Scientist: How does the starting minibinder sit on this bacterial XRE-family transcriptional regulator?

The target is: MEFGKTVKELRLKHNMTLRDLAKTSGCSISFLSQLERDLISPTVASLRKIADALGVTITSFFSGDDSETDSIVVRKDKRVRLGSKASKVVYESLKHREANSVLEPLYHILDKGAYSGDDYNIHLGEEFVYVMKGQVEITLDGRPMTLNEGDSALYNSNVPHRWKNTFDGETILLWVNTPPTF

The starting design is: SSEAWKEFLKKAFKVIDDSKNLTGSQKNRVKDTLESVGGKKVTSDVLKKLYQVIGDEEVLNKLLKLIHEYNNQ

Co-folded model of the target and the binder:
């Protein structure tokens, strides 16, 4: 795990000593020294303090490229992919996580037999779903509704809802949530 | 090693399953992301995916510690 290399590089780019970073972040010199050498595992809270002190986002420590987190454009080949083919569901984020947005646009790729799970989802906000390819069944408050290619649905997330791919093949959805759920 | 990988997955899955703040869907996505590593080192790309899926900081902290220990074996 290579948090330490990125922390050190960013610290040096800002012309900061370990003592300077310790003072600004509120972390001890010993902790920062060990972190830069990958000798300890940081907490998310510690990473957040260090990111704030360096003027970067926490995700900079995972990717090492801050310029992509500042862009409003998400390129198709640069989408953050979640899930796997083993789960039969792939989610691709269409926004940067740290972007200050009330919308969370997702590109869903559902293999045959994919479904949201045994539990119903309930949360504040709204969801918009557009079927780009295939067919999905959305169950809202116990009532199943089938959406075919080109169909869309906008519904309140406060009611129990779940979905399943009912297509004999791959289904592709544009899915937009408010507020973000990831 | 294969033994270290299996032990890591067992511990990590328990941390995920014990979470009260992750939904069943979120638990499955995290497990799938971890299984995709296939016994190699957990990379920064995988950590980014975990950070983006897991909103529960306690779960994240426990996983970060387990990953650190595993990668340094």
């Amino acid at each position: 795990m290579e948090f330490g290399k990125t922390v050190k590089e960013l610290r040096l780019k800002h012309n900061m000593t370990l003592r300077d970073l310790a003072k600004t972040s509120g972390c001890s010199i010993s902790f920062l020294s060990q972190l830069e050498r990958d000798l300890i595992s940081p907490t998310v809270a510690s990473l957040r303090k260090i990111a704030d002190a360096l003027g970067v986002t926490i995700t900079s420590f995972f990717s090492g490229d801050d310029s992509e987190t500042d862009s409003i454009v998400v390129r198709k080949d640069k989408r953050v992919r979640l899930g796997s083919k083993a789960s039969k569901v792939v989610y691709e984020s269409l926004k940067h996580r740290e972007a200050n947005s009330v919308l969370e646009p997702l590109y869903h790729i559902l293999d045959k037999g994919a479904y949201s799970g045994d539990d119903y989802n309930i949360h504040l906000g709204e969801e918009f779903v557009y079927v780009m390819k295939g067919q999905v069944e959305i169950t809202l408050d116990g009532r199943p509704m089938t959406l075919n290619e080109g169909d869309s649905a906008l519904y309140n997330s406060n009611v129990p809802h779940r979905w399943k791919n009912t297509f004999d093949g791959e289904t592709i959805l544009l899915w937009v949530n408010t507020p973000p759920t990831f | 090693s294969s033994e270290a990988w299996k032990e890591f997955l067992k511990k990590a899955f328990k941390v995920i399953d014990d979470s009260k703040n992750l939904t069943g869907s979120q638990k499955n996505r995290v497990k799938d992301t971890l299984e995709s590593v296939g016994g190699k080192k957990v990379t920064s790309d995988v950590l980014k995916k975990l950070y983006q899926v897991i909103g529960d900081e306690e779960v994240l902290n426990k996983l970060l510690k387990l990953i650190h220990e595993y990668n340094n074996q």

Colleague: All structures and binding effects here are predicted by computer rather than measured in a laboratory. Binder helix 3 gathers S44, L47, K48 and Y51 around target F62, while K49, Q52 and V53 meet target V80 or L82. Helix 4 runs along target L39 to V44, and its E57 forms a salt bridge with target R48. From helix 2, R29 touches target Y91 and D32 hydrogen-bonds to target S87.

Scientist: What do the edits Y51M and V53L do?

Colleague: This candidate is expected to be a weaker binder, so the start remains the working design. Binder Y51 lies against target I58, T59, F62 and R97, and V53 against target L82. Methionine may cover less than the aromatic ring does, but there is no reliable pose to check.

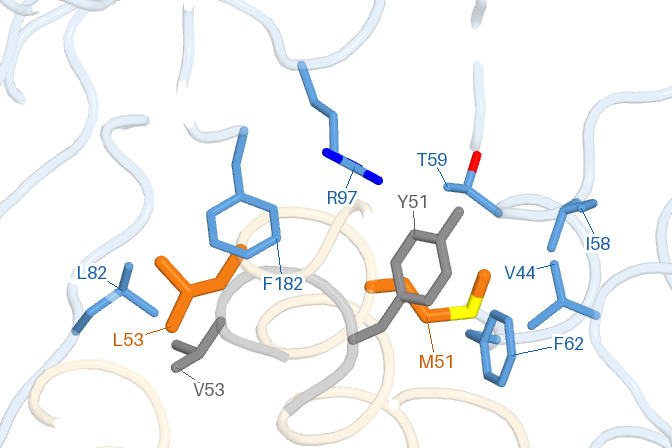
Y51M and V53L near target F62 and L82, with old side chains gray, new ones orange and target residues blue. Only one of the repeated predictions is pictured each time, with dashes for its possible hydrogen bonds; a bond that most other predictions lack is treated as absent in the text.

Scientist: And D32E, Q52I and L64F?

Colleague: A much stronger binder is expected, and it becomes the working design. The longer E32 hydrogen-bonds to target S84 instead of S87. I52 keeps target V80 but leaves R97, and F64 retains the backbone hydrogen bond to target S41. Added hydrophobic surface may help, though these contacts hardly explain so large a gain.

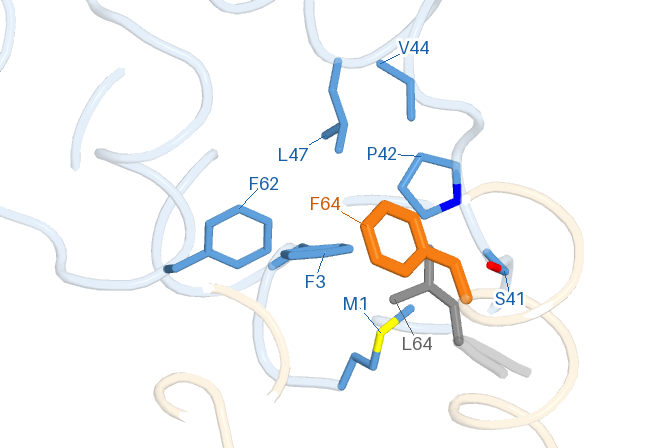
L64F near target F3, S41 and F62.

Scientist: How about E32P, L47Q and I54E?

Colleague: That should be a much weaker binder, and the edits are dropped. Its placement is uncertain. Proline may disrupt helix 2 and cannot keep the side-chain bond to target S84, glutamine is polar where leucine meets target M1, F3 and F62, and E54 adds charge where isoleucine only grazes target R97.

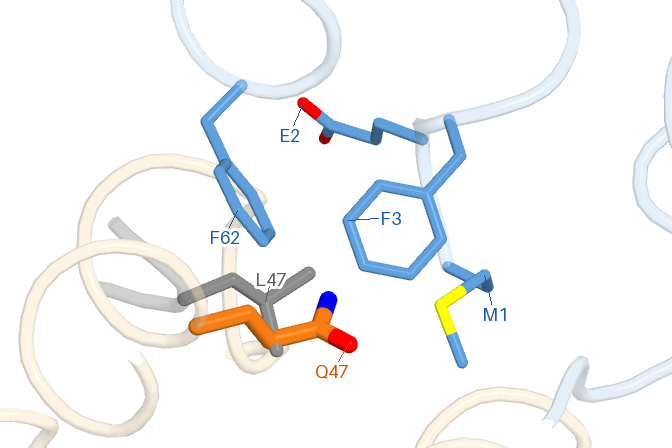
L47Q near target M1, F3 and F62.

Scientist: What comes of K48M with F64S?

Colleague: The prediction is a much weaker binder, so neither stays. Beforehand, binder K48 touches target F62 and the F64 backbone bonds to target S41; afterwards, no dependable pose emerges. Serine removes considerable hydrophobic bulk, a plausible cost that cannot be separated from K48M.

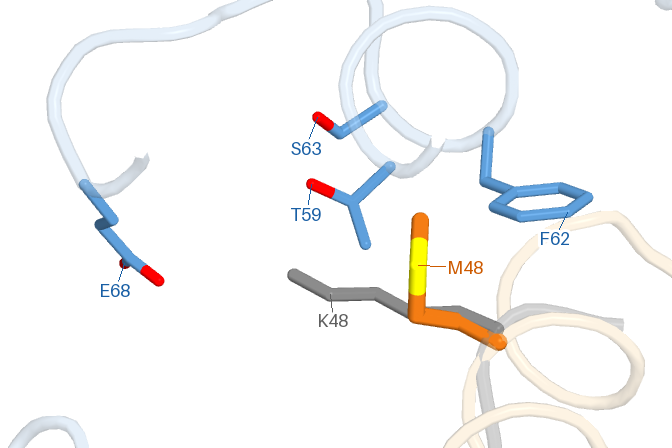
K48M laid onto the earlier pose, near target T59 and F62.

Scientist: And Y51I with V53Y?

Colleague: This pair is expected to give a weaker binder and is set aside. The pose shifts. I51 keeps target I58 and F62 but loses T59 and R97, while Y53 gives up target L82 and only brushes V80. Both replacements seem to fit their patches less closely.

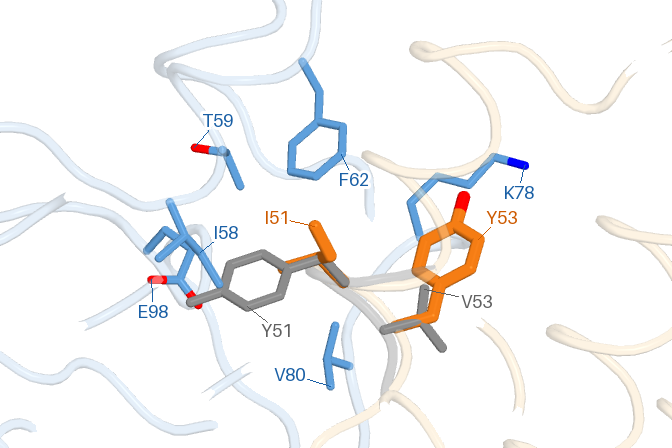
Y51I and V53Y near target I58, F62 and V80, with the old binder laid onto the new pose.

Scientist: What about K48Y and E57D?

Colleague: The candidate is predicted to be a stronger binder, and both edits carry forward. Where lysine meets only target F62, Y48 spans target T59, F62, V80 and R97, suggesting that a broad ring suits this surface. D57 preserves the contact with target V44 and the salt bridge to target R48. Binder D45 also gains a salt bridge to target R97, and binder K49 and I52 settle against target L82.

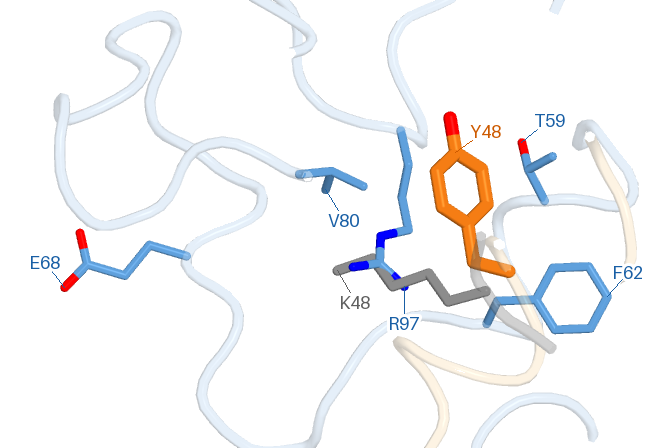
K48Y near target T59, F62, V80 and R97.

Scientist: How do Q26K and R29M fare?

Colleague: They should make a stronger binder, and they join the working design. Binder R29 by now scarcely reaches target S84, whereas M29 rests on target G83, Y91 and F182. A flexible, nonpolar chain probably suits those aromatic rings. K26 skims target F182, where glutamine has no steady contact, and binder K49 picks up target V80.

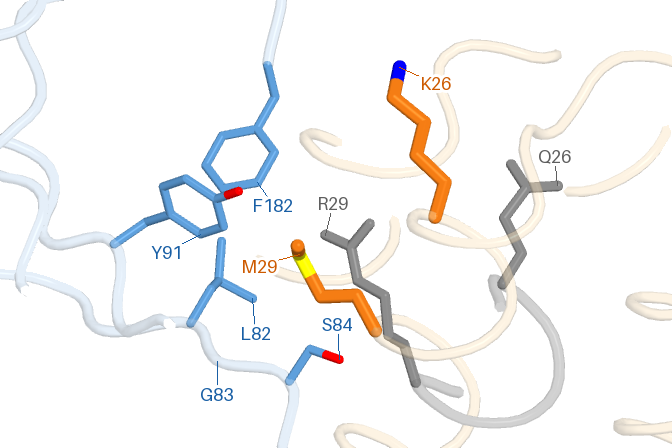
R29M and Q26K near target G83, Y91 and F182.

Scientist: What happens with K26E, E32I and Y48H?

Colleague: A weaker binder is expected, so the working design stands. In a shifted pose, E26 sits beside target E104, where like charges may repel. I32 touches target G83 and Y91 but loses the hydrogen bonds that E32 now makes to the backbone of target K85 and A86. The smaller H48 loses target V80 and R97, and binder D45 loses its salt bridge.

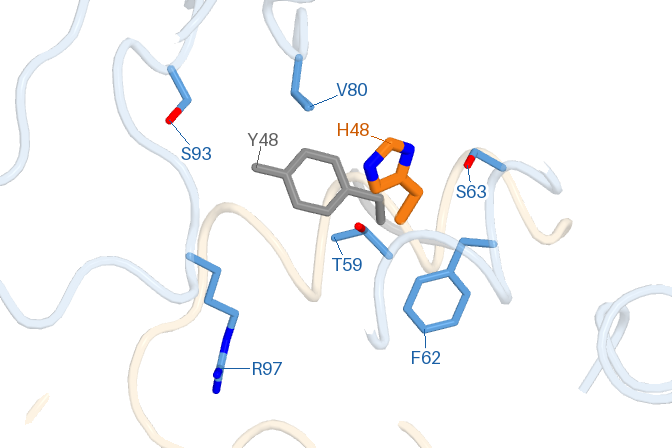
Y48H near target T59, F62, V80 and R97.

Scientist: And going back with Y48K and F64L?

Colleague: That is predicted to be a much weaker binder, so both rings stay. In the working design, F64 lies against target F3 and F62, but leucine keeps only the backbone bond to target S41. K48 retains just target F62, and the salt bridge from binder D45 disappears. Together, the rings appear to cover surface that these replacements cannot.

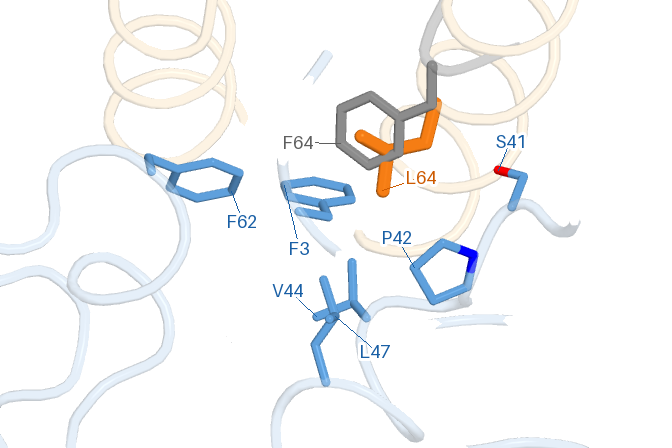
F64L near target F3, S41 and F62.

Scientist: What do D45T and N61I give?

Colleague: The expectation is a much weaker binder, and neither is kept. The candidate cannot be placed with confidence. Threonine lacks the charge that pairs with target R97, and isoleucine lacks the amide with which N61 bonds to the backbone of target V44. Either loss could matter.

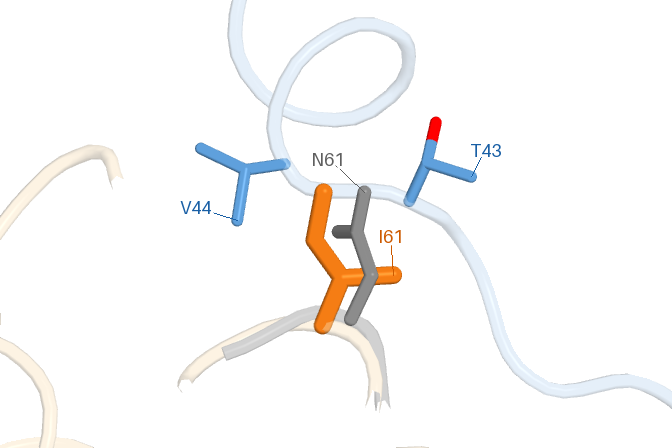
N61I laid onto the earlier pose, near target T43 and V44.

Scientist: And D57E with N61T?

Colleague: This should be a weaker binder, leaving the working design unchanged. Both positions keep their contacts with target T43, V44 and R48, so those do not explain it. Elsewhere, binder M29 loses target F182 and binder H68 loses target L39, although new contacts form with target S116 and N121.

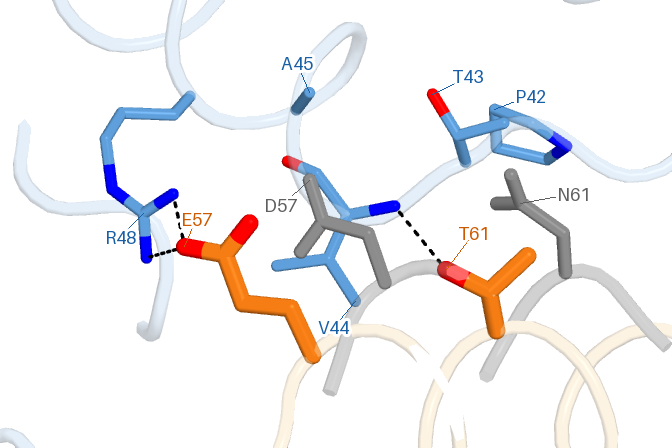
D57E and N61T near target T43, V44 and R48.

Scientist: How about E32V and V53Y?

Colleague: The candidate is expected to be a weaker binder and is passed over. As the pose shifts, Y53 hydrogen-bonds to the backbone of target V80, Y91 and S93. However, V32 trades the bonds to target K85 and A86 for contact with target S87, and binder D45 and Y48 both lose target R97. One residue's gains may come at the wider interface's expense.

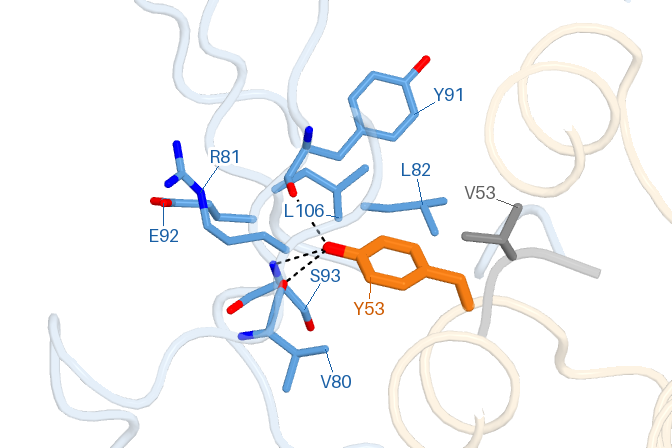
V53Y near target V80, L82, Y91 and S93.

Scientist: What follows from D57L and N72F?

Colleague: A much weaker binder is predicted, so neither carries forward. L57 touches target V44 and F182 but cannot pair with the charge of target R48. F72 meets target M1 and D38, where asparagine only grazes the latter, while binder K65 loses its backbone bond to target S41. The added packing apparently fails to repay the lost polar contacts.

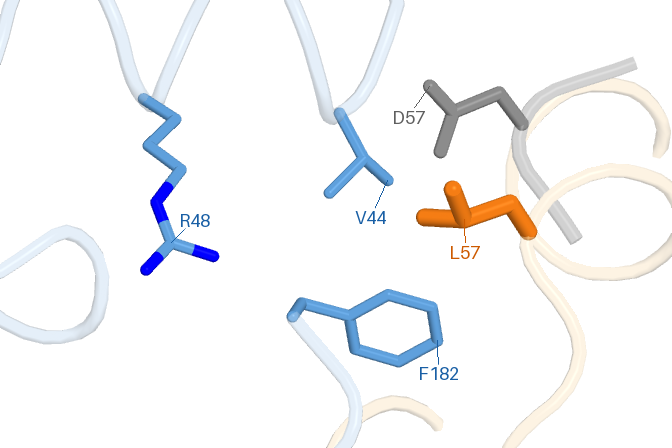
D57L near target V44, R48 and F182.

Scientist: And E32Q, Y51N and H68I?

Colleague: These should yield a much weaker binder and are left out. Without a trustworthy pose, reasons are tentative. Q32 removes the charge beside target K85, N51 removes the ring against target I58, T59 and F62, and I68 replaces a histidine fitted against target M1, L39, I40 and S41.

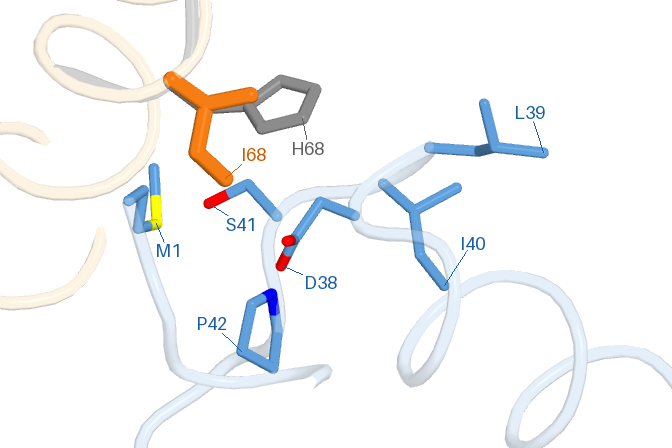
H68I laid onto the earlier pose, near target M1, L39, I40 and S41.

Scientist: What about D45A with F64V?

Colleague: It is expected to be a much weaker binder, and the working design holds. How it sits is unresolved. Alanine cannot form the salt bridge to target R97, and valine is probably too short to reach target F3 and F62.

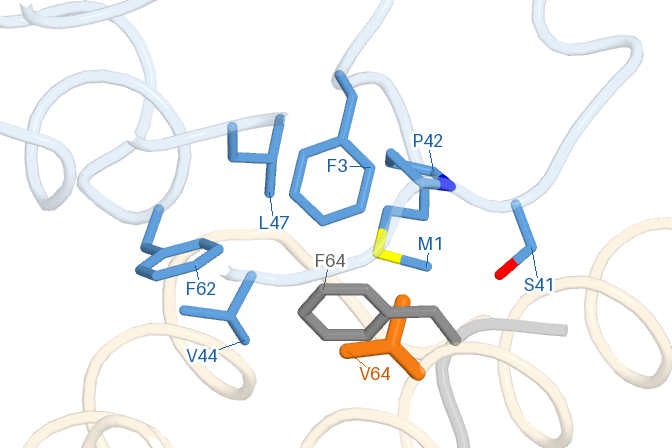
F64V near target F3, S41 and F62.

Scientist: Which design comes out best overall?

Colleague: The one carrying Q26K, R29M, D32E, K48Y, Q52I, E57D and L64F, which is expected to be a much stronger binder than the start.

Its sequence is: SSEAWKEFLKKAFKVIDDSKNLTGSKKNMVKETLESVGGKKVTSDVLYKLYIVIGDDEVLNKLFKLIHEYNNQ

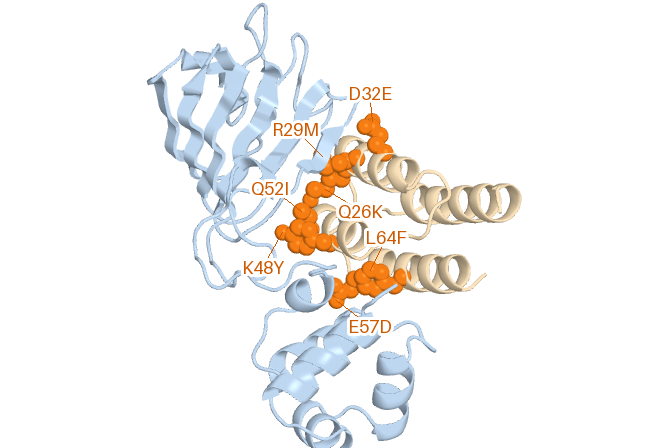
The final complex, with the target pale blue, the binder pale orange and side chains that differ from the start as orange spheres.

Scientist: So what does this target want from a binder?

Colleague: The predictions favor broad hydrophobic cover around target F62, supplied by binder L47 and the aromatic Y48, Y51 and F64. Binder I52 and a compact V53 suit target L82, and nonpolar M29 suits target Y91 and F182.

Around that core, they favor acidic binder residues: D45 for target R97, D57 for target R48, and E32 for the backbone of target K85 and A86. Binder N61 offers an amide to the backbone of target V44, and H68 lies along the target loop from L39 to S41.

They argue against shrinking the aromatic residues, removing those acids, or placing tyrosine at binder position 53, proline in helix 2 or a polar residue at binder position 47. Because every candidate combines edits, each single-position preference remains an inference.